Target, a bacterial DUF433 domain-containing protein: MTSALQKAEVLLQEMSIGEKAQLAKWLTDDLSYRLPGVEKTTGVCGGSACIVRTRIPVWLLVEALHSGASEAQLLLSYPSLRAEDLTNAWAYYRANKVEIDGEIVENESIEV

Starting binder, a nanobody: QVQLQESGGGLVQAGGSLRLSCTTSGYLSRRAVISWFRQAPGEEREFVGAIILFDGLTDYADSVEGRFTISRDNAKNTFYLQMNSLKTEDTAVYYCARARNYVEPYQLPSAYDVWGQGTQVTVSS

In silico complex, binder last:
Amino acid sequence: MTSALQKAEVLLQEMSIGEKAQLAKWLTDDLSYRLPGVEKTTGVCGGSACIVRTRIPVWLLVEALHSGASEAQLLLSYPSLRAEDLTNAWAYYRANKVEIDGEIVENESIEV
Amino acid sequence: QVQLQESGGGLVQAGGSLRLSCTTSGYLSRRAVISWFRQAPGEEREFVGAIILFDGLTDYADSVEGRFTISRDNAKNTFYLQMNSLKTEDTAVYYCARARNYVEPYQLPSAYDVWGQGTQVTVSS
Repeated sequence: MTSALQKAEVLLQEMSIGEKAQLAKWLTDDLSYRLPGVEKTTGVCGGSACIVRTRIPVWLLVEALHSGASEAQLLLSYPSLRAEDLTNAWAYYRANKVEIDGEIVENESIEV
Repeated sequence: QVQLQESGGGLVQAGGSLRLSCTTSGYLSRRAVISWFRQAPGEEREFVGAIILFDGLTDYADSVEGRFTISRDNAKNTFYLQMNSLKTEDTAVYYCARARNYVEPYQLPSAYDVWGQGTQVTVSS
């Protein structure tokens, strides 16, 4: 039984640069579709990835977690969240670390 | 330490307009919320409106919706409360306040850790 990755490797060797670019776009879209509970919507959270049903961005939750907040504390601070929303946020972060880390940095400021 | 300073209060006739300013002494995290509250003599502080900094969402108390607008001067750390169609019931000391992080709910004074000194608005009939 031949793995799908072995077959894909053969196809990639035969594909044009344009075809590879299109495949990369399809894969990106497919992976984004499969990360439930998080979406980007124009006009919501400034377009940042956000927990569905809420206006709570993933970067805010990740920054809070990295700063020592527990999941219990997050659920108390944001009553609109469910525990599964945090699971979905962490899954999104694992798949999109560069995006989320960049947003955390962008939203920081120095208090003087 | 972040400090807030209100200005722009005064006496205005009913139906008139006034713009309050809230100037910050330092940079604010985009995680923060800036809000306006007001307090009439003998009453508790009442939520007027808020701006959530990371997406610019504004929210207002029902009593001022459609008449008051919160905005920010991006060139300076100054926030404005534009008050139109003023009523005698709007007479109060107006405070700006900062919550370090957006949390729910943000309409309660207990969510805020930094407060300005307040500015008096008096609306005469």

The site combined the target's Cys45 loop and its stretches from Arg55 to Glu63, Ser77 to Ser80 and Asn107 to Glu111. The binder's CDR1 loop faced the last stretch and the Trp59 helix, CDR2 lay around target Cys45 and Arg55, and CDR3 reached toward target Tyr78. Numbering is sequential along each chain and follows no antibody scheme. All structures and binding effects came from computation, not measurement.

## Trial 1: Glu104Thr

With Glu104Thr in CDR3, predicted binding got worse than that of the starting design, which remained the incumbent. The glutamate had rested against target Tyr78 and hydrogen-bonded to Ser80 and, backbone to backbone, to Ser77. The variant could not be placed reliably, but threonine may have been too short to reach target Ser80.

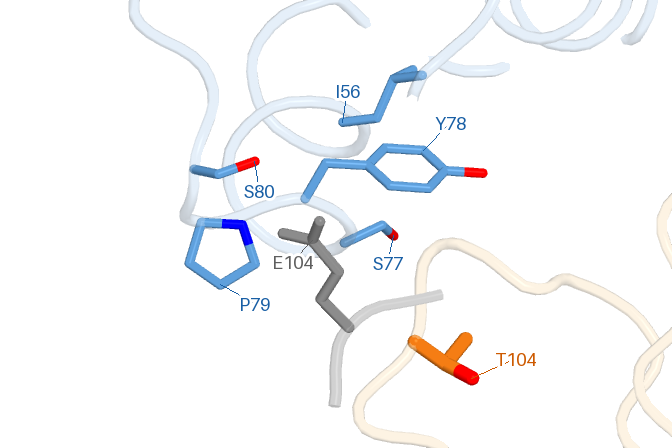
Glu104Thr overlaid on the incumbent's pose, with the old side chain gray, the new one orange and target Ile56 and Ser77 to Ser80 blue. In every panel, a dashed line is a polar contact in that particular model; the description keeps to bonds found in a majority of the models.

## Trial 2: Val103Thr

When Val103Thr was made, the binder was predicted to bind far better, and this became the incumbent. Valine at this CDR3 position had only grazed target Ser77 and Tyr78, whereas threonine packed against Ser77. Exchanging a methyl for a hydroxyl preserved the branched shape and perhaps suited that polar neighbour better.

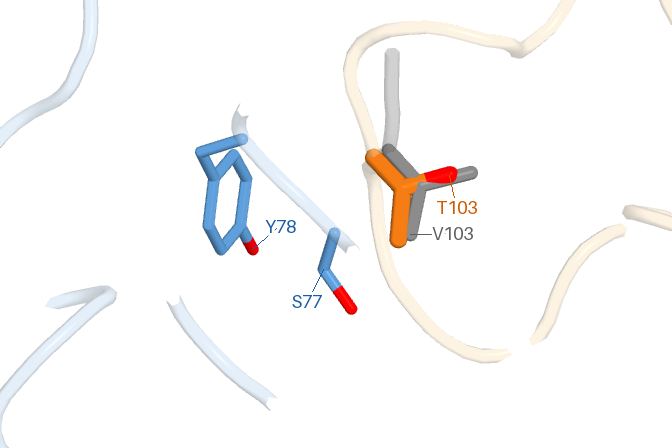
Val103Thr beside target Ser77 and Tyr78.

## Trial 3: Leu28Ile and Arg30Gly

Introduced together into CDR1, Leu28Ile and Arg30Gly gave a severely compromised predicted affinity. The leucine had only brushed target Ser109 and Ile110, but the arginine had packed against and hydrogen-bonded to target Asn107 and formed a salt bridge with Glu111. No dependable pose emerged. Losing arginine was a plausible cause, although the pair did not isolate it.

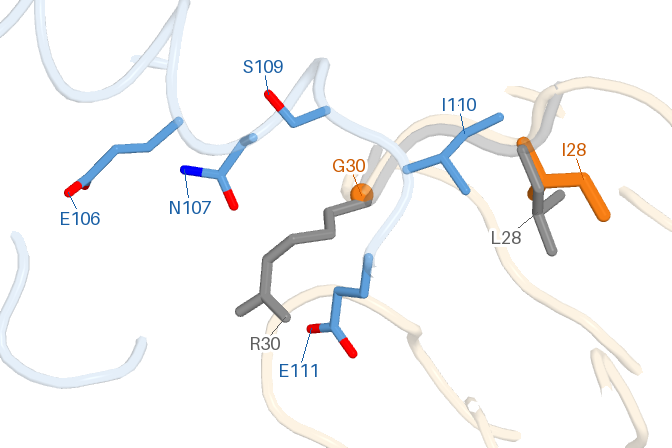
Leu28Ile and Arg30Gly overlaid on the incumbent's pose near target Asn107, Ser109, Ile110 and Glu111.

## Trial 4: Tyr27Phe and Arg30Gly

The Tyr27Phe and Arg30Gly replacements sharply reduced predicted affinity. In CDR1, the tyrosine had lain against target Ser109 and Ile110 and hydrogen-bonded to the Glu108 backbone. The pair removed both its hydroxyl and the arginine side chain, leaving the pose uncertain and their separate costs unknown.

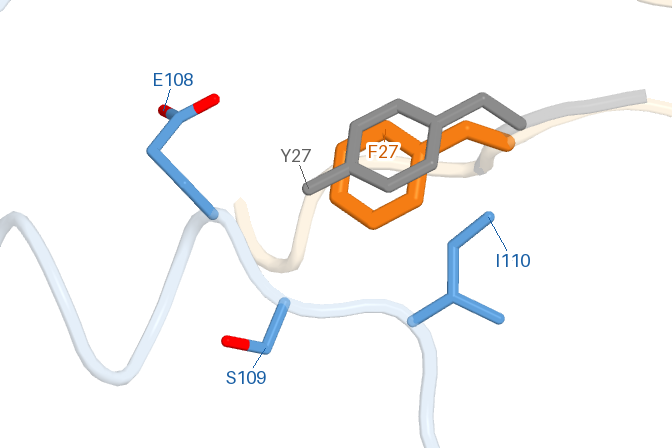
Tyr27Phe overlaid on the incumbent's pose near target Glu108, Ser109 and Ile110.

## Trial 5: Arg31Tyr

As for Arg31Tyr in CDR1, modelled binding got much worse. Arginine had contacted target Trp59, Leu60, Glu63 and Glu108, forming a salt bridge with the last. Tyrosine kept only the two hydrophobic partners, suggesting that the acidic ones favored a positive charge. Binder Tyr27 also lost its packing against target Ile110, and binder Arg30 its backbone hydrogen bond to target Asn107.

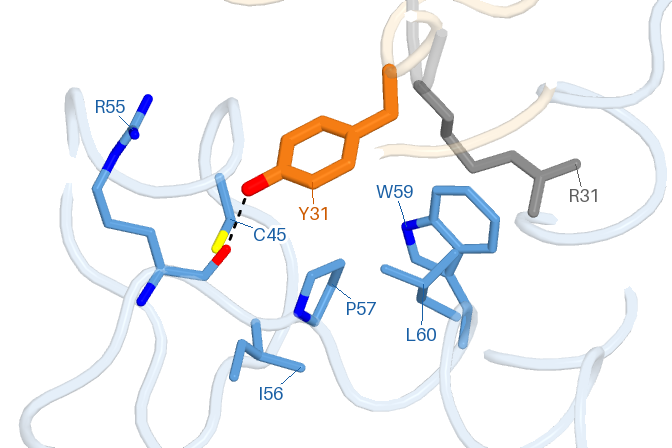
Arg31Tyr near target Pro57, Trp59 and Leu60, with the old binder overlaid on the new pose.

## Trial 6: Ser29Gly

Once Ser29Gly was made, the binder was expected to bind far worse. Serine had lightly touched target Asn107 and Glu108, while glycine just reached Glu111. Binder Tyr27 shifted from target Ile110 to Glu111, and binder Arg30 lost its backbone bond to target Asn107 while gaining contacts with Glu63 and Glu108. Glycine's flexibility may have let CDR1 rearrange unfavorably.

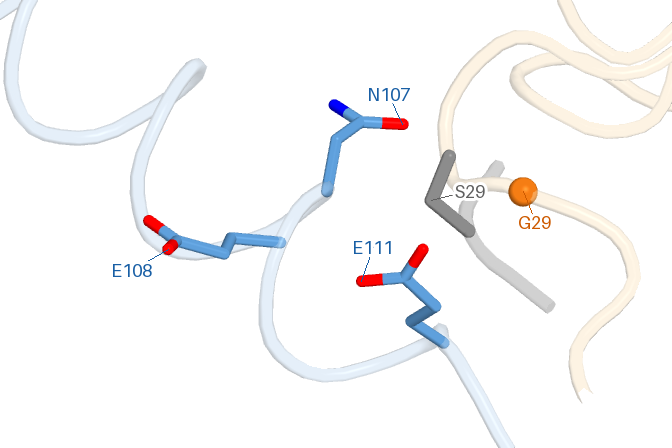
Ser29Gly beside target Asn107, Glu108 and Glu111.

## Trial 7: Arg30His

Introduced alone, Arg30His left predicted affinity greatly weakened, with no trustworthy pose. Shorter and mostly uncharged, histidine probably could not reproduce both the arginine's hydrogen bonding to target Asn107 and its salt bridge to Glu111.

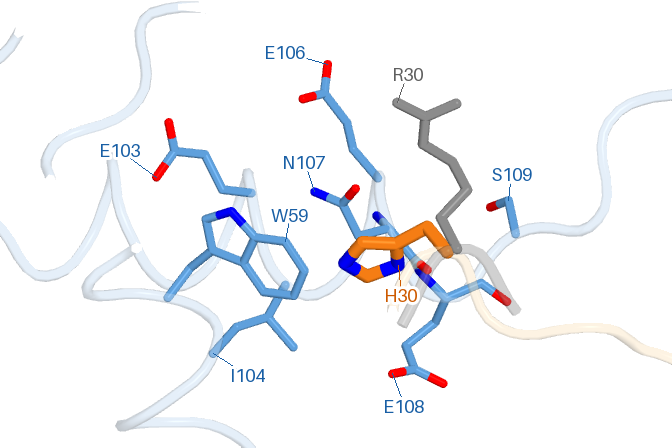
Arg30His overlaid on the incumbent's pose near target Trp59 and Glu106 to Ser109.

## Trial 8: Asp55Tyr

The Asp55Tyr replacement in CDR2 badly compromised computed affinity. Aspartate had sat against target Cys45 and formed a salt bridge with target Arg55. The new contacts were unresolved, but a bulky, neutral ring could not supply that charge pairing, which may explain the loss.

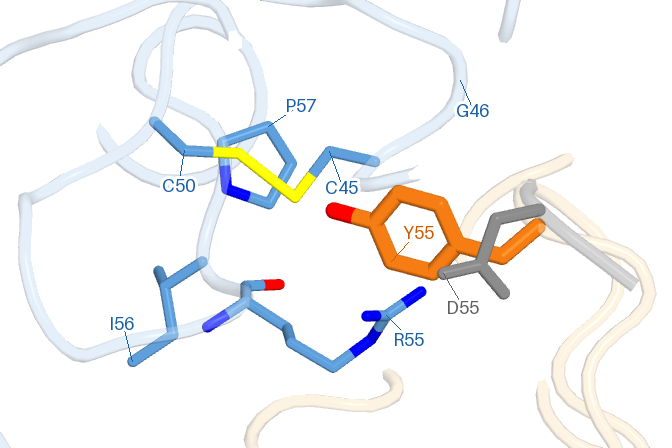
Asp55Tyr overlaid on the incumbent's pose near target Cys45, Gly46 and Arg55.

## Trial 9: Arg30Val

When it came to Arg30Val, predicted binding fell steeply. The variant's placement was uncertain, but valine offered neither a charge for target Glu111 nor a polar side chain for Asn107. A small hydrophobic group was apparently no substitute for arginine.

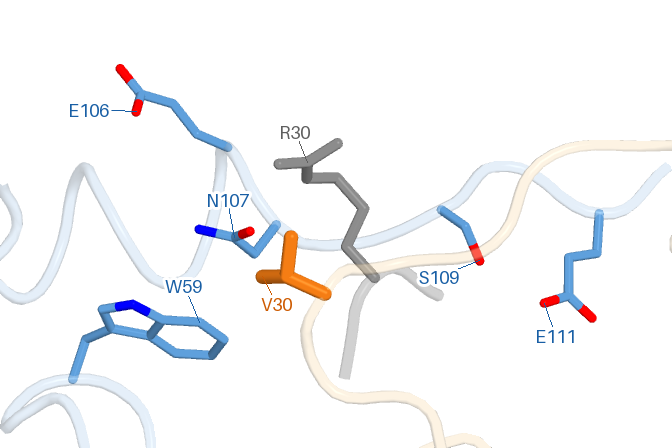
Arg30Val beside target Trp59, Asn107 and Glu111.

## Trial 10: Arg30Tyr

With Arg30Tyr in place, the binder was predicted to bind much more weakly, again without a reliable pose. Tyrosine was large and capable of hydrogen bonding, so the result suggested that target Asn107 and Glu111 called for arginine's charge and flexible reach.

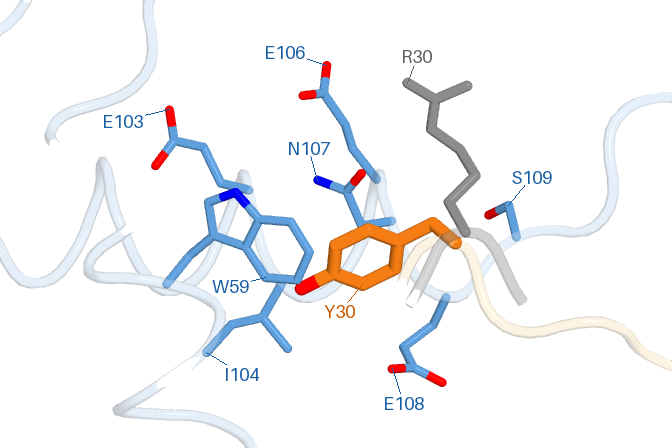
Arg30Tyr overlaid on the incumbent's pose near target Trp59 and Glu106 to Ser109.

## Trial 11: Glu104Lys

Introduced into CDR3, Glu104Lys gave a far lower computed affinity. The incumbent's glutamate had nestled among target Ile56, Tyr78, Pro79 and Ser80, hydrogen-bonding to Ser77 and Ser80. Lysine's contacts could not be established, but replacing a hydrogen-bond acceptor with a positively charged donor likely mismatched that loop.

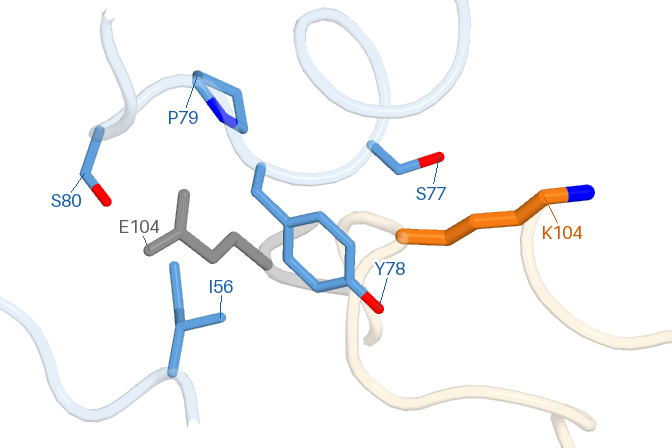
Glu104Lys overlaid on the incumbent's pose near target Ile56 and Ser77 to Ser80.

## Trial 12: Leu28Tyr and Glu104Ile

The Leu28Tyr and Glu104Ile replacements cut predicted affinity heavily. One enlarged a CDR1 residue that had skimmed target Ser109 and Ile110, and the other removed the CDR3 carboxylate beside target Ser80. The pose was unresolved, and neither change could be blamed alone.

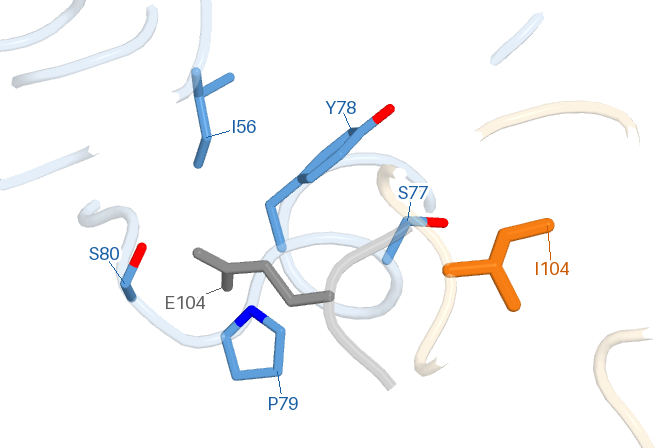
Glu104Ile overlaid on the incumbent's pose near target Ile56 and Ser77 to Ser80.

## Trial 13: Asp55Arg and Glu104Arg

For Asp55Arg with Glu104Arg, modelled binding got far worse. Both the acid paired with target Arg55 and the one bonded to target Ser80 became positive. Repulsion and lost hydrogen bonds were plausible causes, though no credible pose was available to show either.

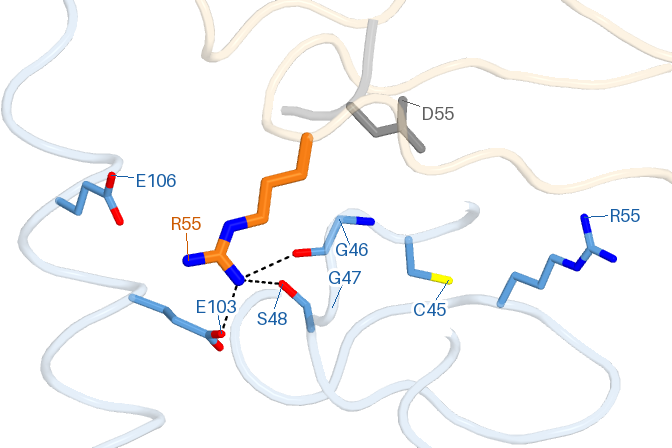
Asp55Arg beside target Cys45, Gly46 and Arg55.

## Trial 14: Ser29Tyr

When Ser29Tyr was made, the binder was expected to bind much less well. Serine had scarcely met target Asn107 and Glu108, and the variant could not be positioned with confidence, so contacts did not explain the loss. Since glycine also fared poorly, serine may have helped shape CDR1.

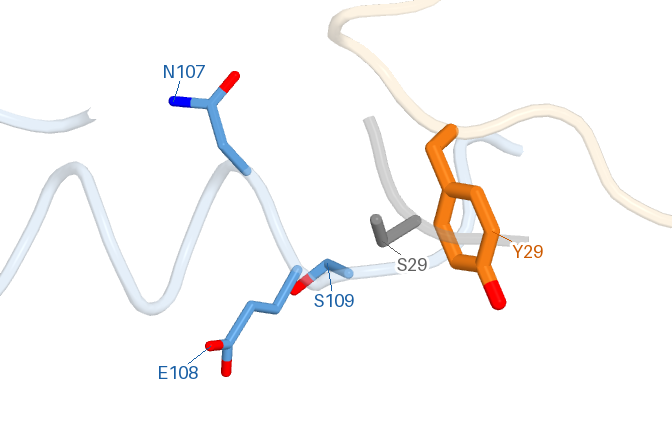
Ser29Tyr beside target Asn107, Glu108 and Ser109.

## Trial 15: Leu57His

Introduced into CDR2, Leu57His gave an improved predicted affinity and joined Val103Thr in the incumbent. Leucine had leaned against target Arg55. Histidine kept that packing and added a hydrogen bond, plausibly because a ring nitrogen could accept one from the arginine.

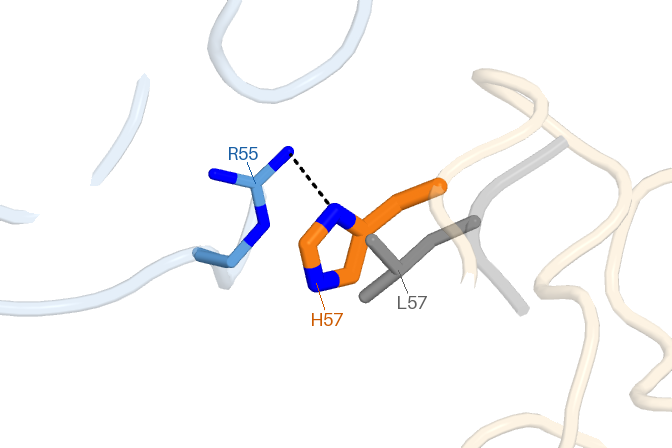
Leu57His beside target Arg55.

## Trial 16: Asn101Val and Pro105Leu

The Asn101Val and Pro105Leu replacements in CDR3 boosted predicted affinity, and both were kept. Asparagine had made no consistent contact, while valine lightly touched target Leu60 and Tyr78. Leucine packed against target Ser77 and Pro79, which proline had only grazed. Binder Thr103 gained packing with target Tyr78, while binder Glu104 lost its packing with target Ser80 but retained the hydrogen bonds. Added nonpolar contact may have helped, though neither replacement was tested alone.

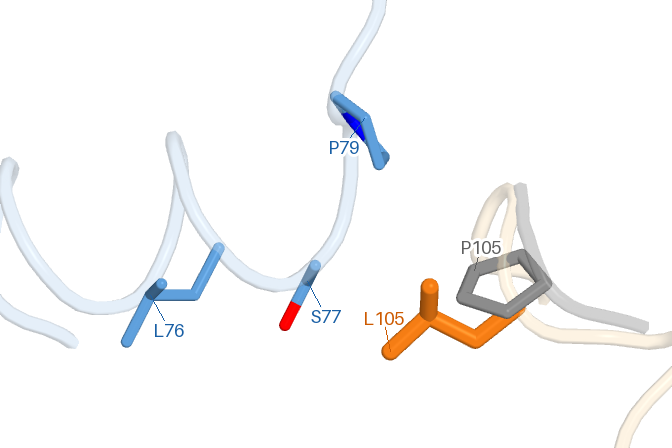
Pro105Leu beside target Leu76, Ser77 and Pro79.

## The best design and what the predictions favored

The best design carried Leu57His, Asn101Val, Val103Thr and Pro105Leu, and was predicted to bind far better than the start.

Its sequence: QVQLQESGGGLVQAGGSLRLSCTTSGYLSRRAVISWFRQAPGEEREFVGAIILFDGHTDYADSVEGRFTISRDNAKNTFYLQMNSLKTEDTAVYYCARARVYTELYQLPSAYDVWGQGTQVTVSS

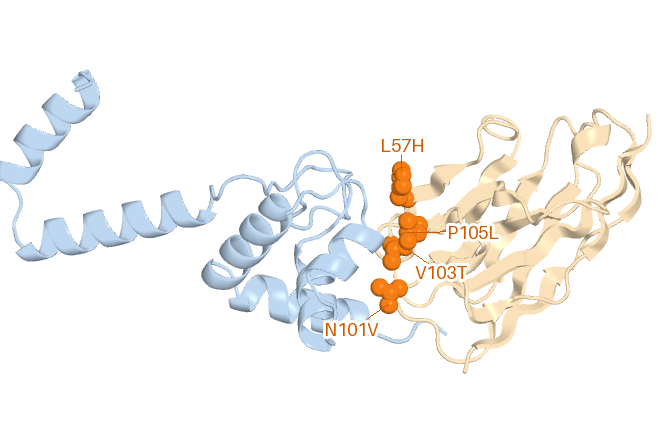
The whole final complex, with the target pale blue, the binder pale orange and side chains that differ from the start as orange spheres.

In CDR1, the predictions favored positive side chains facing the target's acidic residues: Arg30 against target Asn107 and Glu111, and Arg31 against target Trp59, Glu63 and Glu108. In the final model, binder Tyr27 covered target Ile110, while the binder's Leu28 backbone and framework Arg72 also engaged target Glu111.

In CDR2, they favored an acid at position 55 and a polar ring at 57, both facing target Arg55, although the histidine's hydrogen bond was absent from the final model. Binder Phe54, never varied, supplied aromatic packing against target Cys45, Pro57 and Trp59.

In CDR3, they favored small, polar Thr103 and hydrogen-bond-accepting Glu104 along target Ser77 to Ser80, supported by the nonpolar pair Val101 and Leu105. Binder Tyr102, also unvaried, lay against target Leu60 and Tyr78.

Overall, the predictions favored refining the fit around the binder's charged anchors. They argued against replacing its arginines at 30 and 31, removing or reversing its negative charges at 55 and 104, or putting glycine or a bulky ring at 29.